# Designing a minibinder against a Micrococcales acyltransferase

The target is an acyltransferase from Micrococcales, and the sequence used here may be a single domain of the protein.

Target sequence: MKIDIAWSTLVRPGCLIRSRRLTVGRGSTINYACVFDNRAGVRIGDRVGIGIGVKFLNTDHDISDPDCRAGSGKSAGVLVGDGVFIGSNAVILPGVTIGDGAVIGASALVSTDCEPHGLYVGVPARLVRTLPLETEPKTATSS

The site consists of loops, mostly near the target's N-terminus: I3, the stretch from I5 to R21, and R39.

The binder is a 70-residue minibinder with this starting sequence: MQRRFSLRRDGKSSLAIALKEDGSDSWTVLLIPLSDEDPDNSEIQVYEVLTSELVSNLRAGFEVVELPPQ

Modelled complex:
Amino acid sequence: MKIDIAWSTLVRPGCLIRSRRLTVGRGSTINYACVFDNRAGVRIGDRVGIGIGVKFLNTDHDISDPDCRAGSGKSAGVLVGDGVFIGSNAVILPGVTIGDGAVIGASALVSTDCEPHGLYVGVPARLVRTLPLETEPKTATSS
Amino acid sequence: MQRRFSLRRDGKSSLAIALKEDGSDSWTVLLIPLSDEDPDNSEIQVYEVLTSELVSNLRAGFEVVELPPQ
Repeated sequence: MKIDIAWSTLVRPGCLIRSRRLTVGRGSTINYACVFDNRAGVRIGDRVGIGIGVKFLNTDHDISDPDCRAGSGKSAGVLVGDGVFIGSNAVILPGVTIGDGAVIGASALVSTDCEPHGLYVGVPARLVRTLPLETEPKTATSS
Repeated sequence: MQRRFSLRRDGKSSLAIALKEDGSDSWTVLLIPLSDEDPDNSEIQVYEVLTSELVSNLRAGFEVVELPPQ
């Protein structure tokens, strides 16, 4: 896997990128101060918005030994689908897949896969609703 | 907007990818080491420069050849 940043994509300053295993599709933005612990790879699709300070983690430790909780390392990549929005300061754990059109709330801890078009918030992140697949009609009489 | 540069120093190669928003005078530069010595730990340096300083900053540390667009 080789670094590939599509021409129409922006990467803002202050990011830390640990390896060349990063791909970002077209029309995406990686905001300030994001961290890519990406030794097992991070793939980001098209039209993705990544908020300030988002962290993509690929490595964890086996915690089964009470005498050494930082045990042997495990690595797994992260996959982010198309049209996703990840709110600022969210943390994405190793091996997570975020489905197309999902929204991750600010400061969320994403420890499991996210369904397409799901709104996920909190620590740990939970699905709070599925977002509409069509632009909502305007309601001119709403007050 | 992207510009890409092949960089050489001390027999080692690197790639710079510079990215700028329309209307900005500031580029984000991704400085990517291409050495095979430790490919899994080859951190990518990310920093900001003004347009007027982009090439001069690279040439301060490297032999620089700008690559054609894709």

All structures and binding effects described here come from computation, and none has been measured. Each trial applies a set of changes to the current lead, the best design so far, and is compared with it. The first lead is the starting design, which cannot be placed on the target with confidence.

## Trial 1: Q2I + T28Y

Q2I + T28Y ranks lower than the starting design. The changes put a branched hydrophobic side chain on the binder's first strand and an aromatic ring on its third. Neither design has a reliable position on the target, so contacts cannot explain the difference. Both changes are dropped.

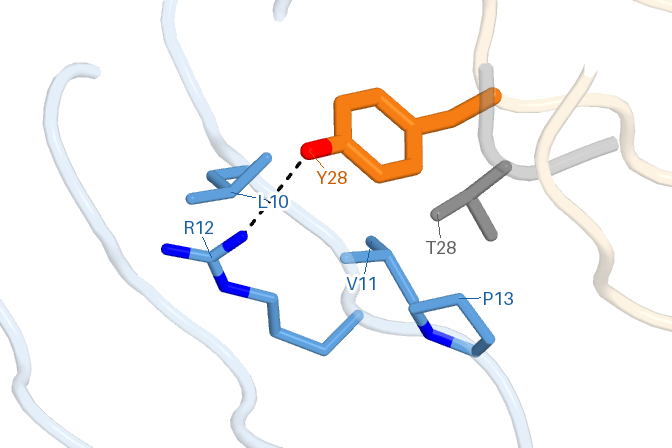
T28Y beside target L10, V11, R12 and P13, with the old side chain in gray, the new one in orange and target residues in blue. Throughout, dashed lines are the polar contacts of just the one model drawn; the text goes by what most predictions agree on, which may be fewer bonds.

## Trial 2: Q2L + E21W + T28D

With Q2L + E21W + T28D, the design ranks worse. The same strand positions now take leucine and aspartate, and a loop glutamate becomes a bulky tryptophan. The binding mode remains uncertain, and the starting design stays the current lead.

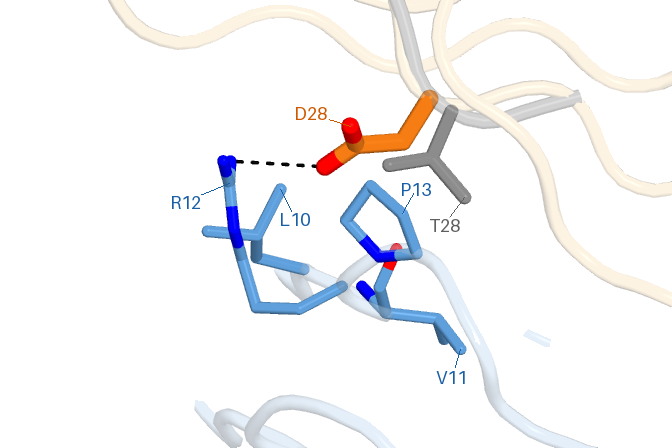
T28D with target L10, V11, R12 and P13.

## Trial 3: L19F + I32V + A60S

L19F + I32V + A60S is predicted to bind far better, and the design becomes the current lead. For the first time the binder has a well-defined place on the target. Its F19, on strand 2, lies against target I5, T9, L10 and V11, while its V32, on strand 3, meets target I3 and R20. Binder S60, in the helix, makes no consistent contact.

A phenyl ring offers a broader face than leucine and plausibly covers this largely nonpolar patch more fully. The three changes arrive together, however, so none can take sole credit.

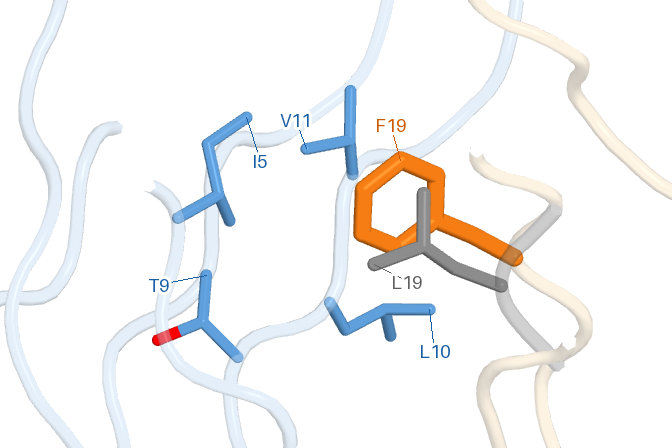
L19F among target I5, T9, L10 and V11.

## Trial 4: E53K + L67E

E53K + L67E ranks higher, and both changes are carried forward. Binder position 53, in the helix, has no lasting contact with the target as either glutamate or lysine. Position 67, on strand 5, only grazes target W7 before and after. The contacts do not explain the gain.

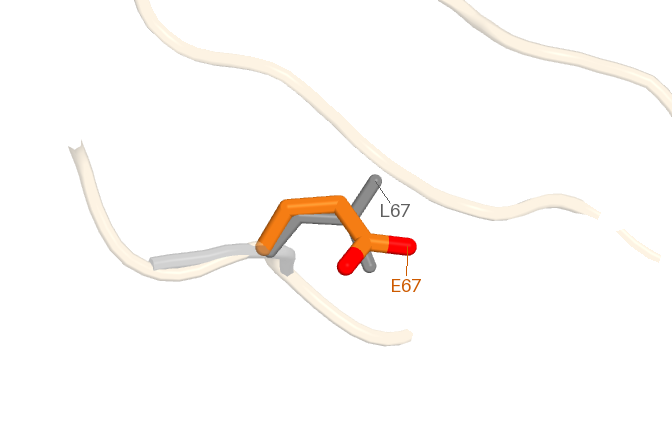
L67E, with no target residue near enough to be drawn.

## Trial 5: E21D + D38H + S42R

The combination E21D + D38H + S42R is predicted to be deleterious and is discarded. In the binder's loops, D21 keeps the glutamate's contact with target L10 and its salt bridge to target R12, while H38 loses a faint contact with target R20. Binder R42 brushes target R18 and S19, as serine did, and also R20.

Next door, binder E43 loses its salt bridge to target R18. Removing an acid and adding an arginine may be a poor match for this positively charged stretch of the target.

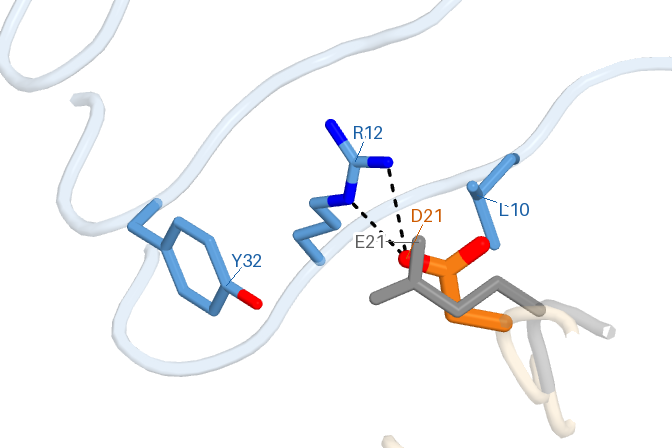
E21D with target L10, R12 and Y32.

## Trial 6: F19L + L30F + L34F

F19L + L30F + L34F ranks far worse, so the current lead stands. In the lead, binder F19 covers target I5, T9, L10 and V11, binder L30 rests on target I17, and binder L34 skims target R20. The variant can no longer be placed reliably. Shrinking one central side chain while enlarging another could spoil the fit of the nonpolar surfaces, but the three effects cannot be separated.

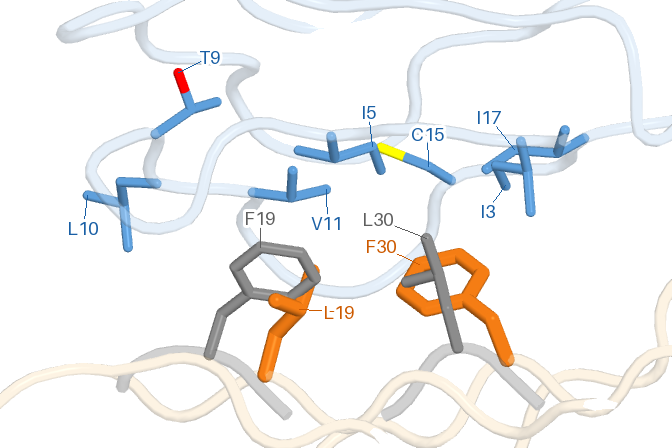
F19L and L30F with target I3, I5, T9, L10, V11, C15 and I17.

## Trial 7: L30F + D40G

The design carrying L30F + D40G is predicted to bind far worse and is set aside. Its position on the target becomes uncertain. The ring at binder position 30 may be too large for the space leucine occupies against target I17.

Binder D40 offers a second explanation, since in the lead it forms a salt bridge with target R21 and a backbone hydrogen bond to target R39. Glycine removes the charge and probably loosens the loop.

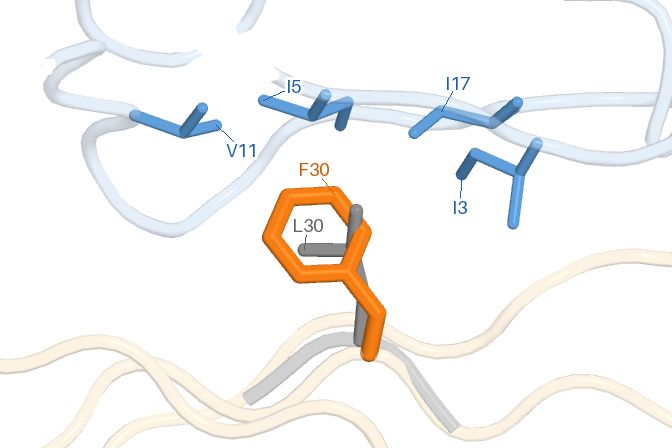
L30F with target I3, I5, V11 and I17.

## Trial 8: E21D + P68V

E21D + P68V is predicted to be neutral, and the current lead is retained. The shorter acid at binder position 21 still touches target L10 and pairs with target R12. At position 68, valine makes the same glancing contact with target W7 as proline. Binder D40 loses its backbone hydrogen bond to target R39 without evident cost.

This result suggests that the decline in trial 5 owes more to D38H or S42R than to E21D.

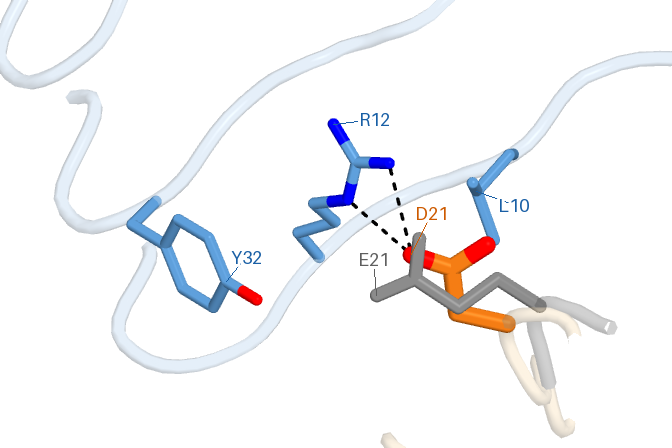
E21D alongside target L10, R12 and Y32.

## Trial 9: E43Q + I44Y

E43Q + I44Y ranks far lower and is not kept. Binder E43 lies along target R18 and forms a salt bridge with it, whereas the uncharged Q43 has no stable contact. Binder I44 makes a backbone-to-backbone hydrogen bond with target I17 and nestles against I17, S19 and R20. Tyrosine still meets S19 and R20 and hydrogen-bonds to the R20 backbone, but loses both links to I17.

Target R20 also loses its contact with binder V32 and its hydrogen bond with the backbone of binder P33. The larger ring and the missing charge may together shift this loop out of position.

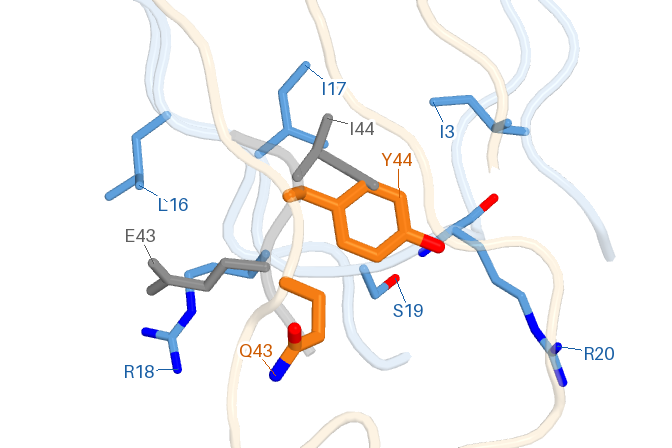
I44Y and E43Q with target I3 and L16 through R20.

## Trial 10: E21Q + P68A + P69S

E21Q + P68A + P69S is predicted to be beneficial, and all three changes enter the current lead. Binder position 21 gives up target L10 and the salt bridge to target R12. As glutamine, it hydrogen-bonds to the backbone of target V11 and sits against target P13. The neighboring binder D22 takes over the salt bridge, while binder T28 loses contact with P13.

In the binder's tail, A68 lies more closely on target W7 than proline did, and S69 less closely. The gain may come from adding a hydrogen bond while keeping R12 paired, from the rearranged tail, or from both.

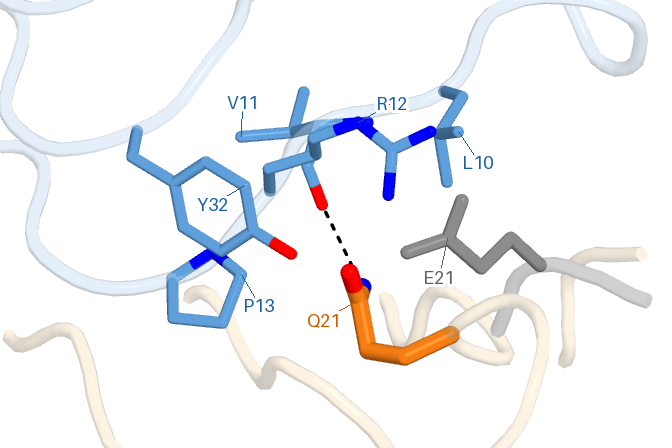
E21Q with target L10, V11, R12, P13 and Y32.

## Trial 11: V32I + P39D

V32I + P39D ranks about level with the current lead, which stays in place. Isoleucine at binder position 32 meets target I3 and R20 just as valine does. Binder D39 replaces proline's light contacts with target S19, R20 and R21 by a backbone hydrogen bond to R20, and binder D40 settles against R21. These additions bring no net benefit.

Because V32I restores the starting residue, I32V seems unlikely to be the main source of the gain in trial 3.

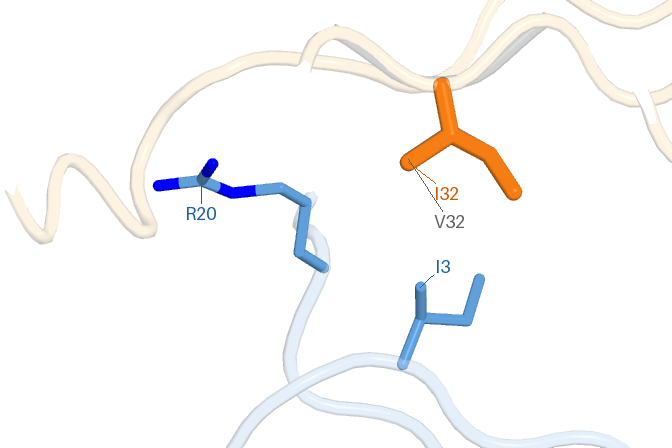
V32I with target I3 and R20.

## Trial 12: L30H + E48Y + Q70S

Predicted binding is far worse with L30H + E48Y + Q70S, and the changes are dropped. In the lead, binder L30, E48 and Q70 rest against target I17, P13 and W7, respectively. The variant has no dependable binding mode. A polar histidine is probably a poor partner for the hydrocarbon side chain of target I17, although the other two changes also alter contact residues.

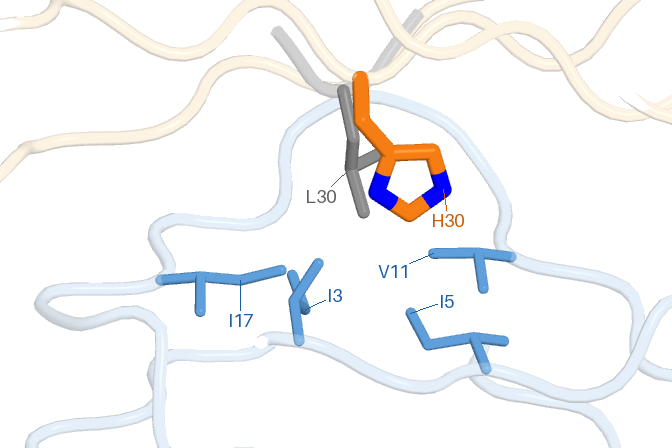
L30H with target I3, I5, V11 and I17.

## Trial 13: K20R + Q21K + D38N

K20R + Q21K + D38N ranks worse, leaving the lead unchanged. Binder position 20 only grazes target L10 with either side chain, and position 38 has no regular contact in either design.

Binder K21 loses glutamine's hydrogen bond to target V11 and its contact with P13. It lies on target L10 instead, with its positive charge near target R12. Binder T28 regains P13, but the salt bridge from binder D22 to R12 disappears. Charge repulsion and the lost polar bonds are likely contributors.

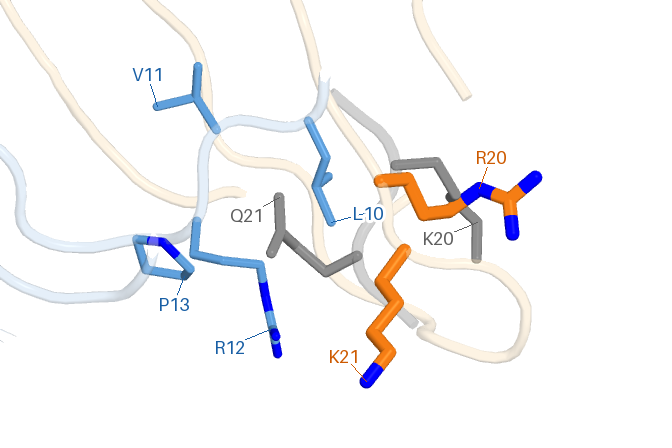
Q21K and K20R with target L10, V11, R12 and P13.

## Trial 14: F19T + Q21A + W27Y

The set F19T + Q21A + W27Y ranks lower and is rejected. Binder T19 keeps target L10 and hydrogen-bonds to the backbone of target V11, but lacks the ring's reach to I5 and T9. Binder A21 touches L10 and cannot make glutamine's side-chain hydrogen bond. Position 27 stays out of the interface.

Binder T28 gains a hydrogen bond to the V11 backbone and contacts with V11 and P13, while binder D22 loses its pairing with target R12. The new interactions apparently do not make up for those lost.

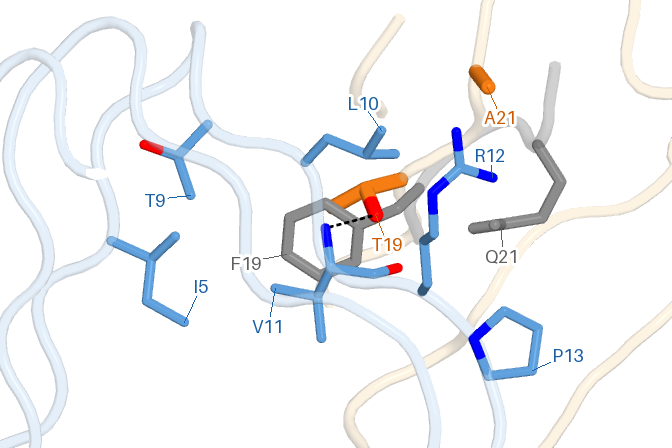
F19T and Q21A with target I5 and T9 through P13.

## Trial 15: S42F + E43V

S42F + E43V is predicted to bind worse, and neither change is kept. Binder F42 adds target S19 to serine's contact with target R20. However, binder V43 loses glutamate's contact with target R18, and binder I44 no longer lies against R20. As in trial 9, replacing E43 goes with losing R18, which suggests that a long acidic side chain suits this arginine.

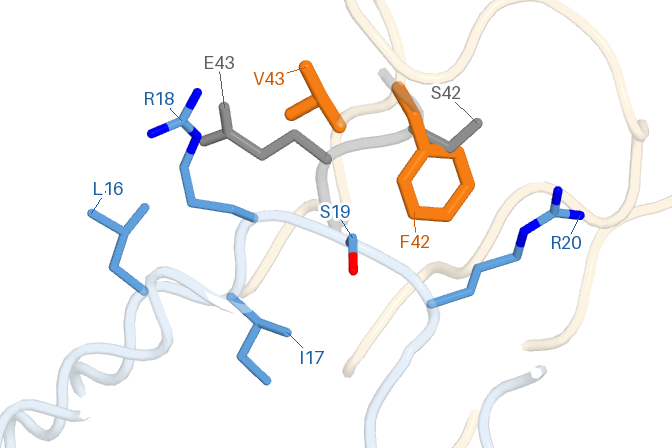
S42F and E43V with target L16 through R20.

## Trial 16: S42R + I44L + E48R

With S42R + I44L + E48R, the design ranks worse, and the current lead holds. Binder R42 only skims target R18, S19 and R20, where serine sat firmly against R20. Binder L44 preserves the backbone hydrogen bond with target I17 and the contacts with I17 and S19, but loses R20. Binder R48 meets target P13 as glutamate did.

Elsewhere, binder Q21 loses its hydrogen bond to target V11, and binder D22 its salt bridge to target R12. Binder T28 picks up the V11 backbone and P13, and the backbone of binder D38 bonds to target R20. Adding arginines against an arginine-rich site is one plausible cost, and the altered shape at position 44 is another.

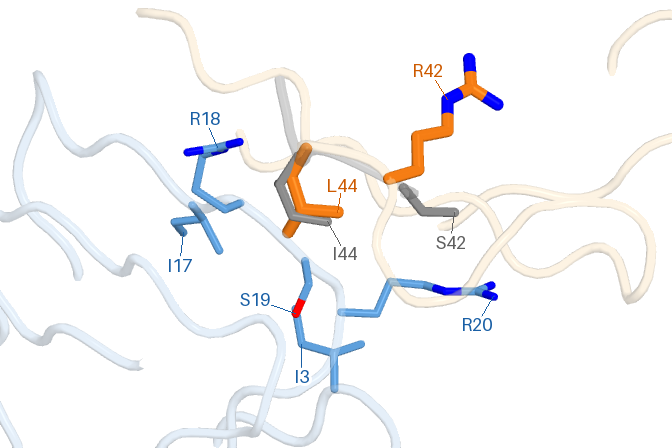
I44L and S42R with target I3, I17, R18, S19 and R20.

## Trial 17: Q21E + N41D

Q21E + N41D is predicted to be deleterious and is not adopted. Binder E21 returns to target L10 and the salt bridge with target R12, and hydrogen-bonds to target Y32. Glutamine's links to target V11 and P13 pass to binder T28, and binder D22 loses R12. Binder D41 makes fuller contact with target R39 than asparagine did, and the backbone of binder D38 bonds to target R20.

These plausible-looking contacts do not readily explain the decline. Together with trial 10, the result hints that glutamine at 21, with D22 supplying the charge, is the preferred arrangement, though neither trial isolates it.

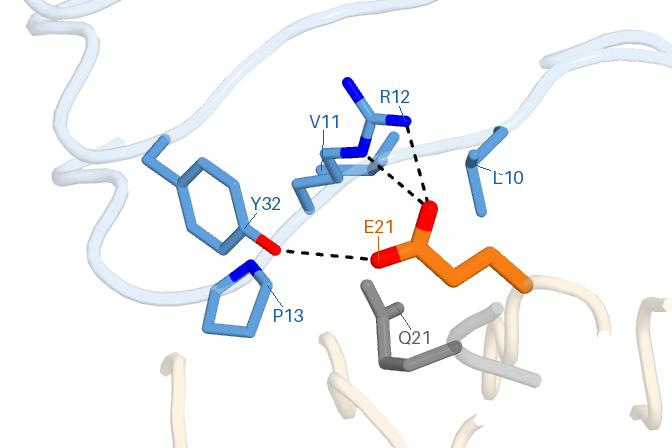
Q21E with target L10, V11, R12, P13 and Y32.

## Trial 18: F19H + L30R + Q70E

F19H + L30R + Q70E ranks far lower and is discarded. The binder again lacks a trustworthy position on the target. Histidine puts a polar ring where binder F19 covered target I5, T9, L10 and V11, and arginine puts a charge where binder L30 met target I17. Binder Q70, which lay against target W7, becomes an acid. Burying polar or charged groups against nonpolar surfaces is costly and probably contributes here.

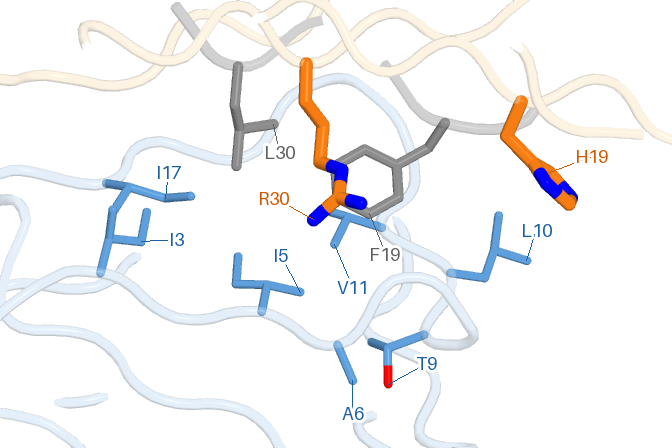
L30R and F19H with target I3, I5, A6, T9, L10, V11 and I17.

## The final design

The best design overall is the lead from trial 10, which carries L19F + E21Q + I32V + E53K + A60S + L67E + P68A + P69S. It ranks far better than the starting design, and its interface is predicted with confidence.

Final sequence: MQRRFSLRRDGKSSLAIAFKQDGSDSWTVLLVPLSDEDPDNSEIQVYEVLTSKLVSNLRSGFEVVEEASQ

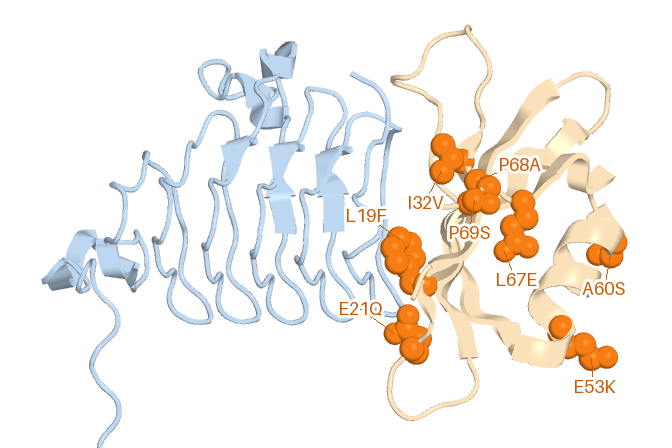
The whole final complex, with the target in pale blue, the binder in pale orange and side chains that differ from the start as orange spheres.

## What this target wants from a binder

The predictions favor a hydrophobic center. Binder F19 covers target I5, T9, L10 and V11, while binder L30, I44 and V46 gather around target I17, with I44 also pairing backbone to backbone. At binder position 32, either valine or isoleucine suits target I3 and R20.

Around this center, they favor acidic loop residues facing the target's arginines: binder D22 at R12, D40 at R21 and E43 at R18. Hydrogen bonds to the target backbone come from binder Q2 (to A6, W7 and T9), R4 (to I5) and Q21 (to V11). Binder Q2, R4, A68 and Q70 lie against target W7, and the backbones of binder P33 and S35 bond to target R20.

The predictions disfavor aromatic, polar or charged replacements for binder L30, smaller or more polar residues at 19, loss of the acid at 40 or 43, tyrosine at 44, and new positive charge at 21 or 42. Every trial combines several changes, so each of these preferences is an inference from the overall pattern.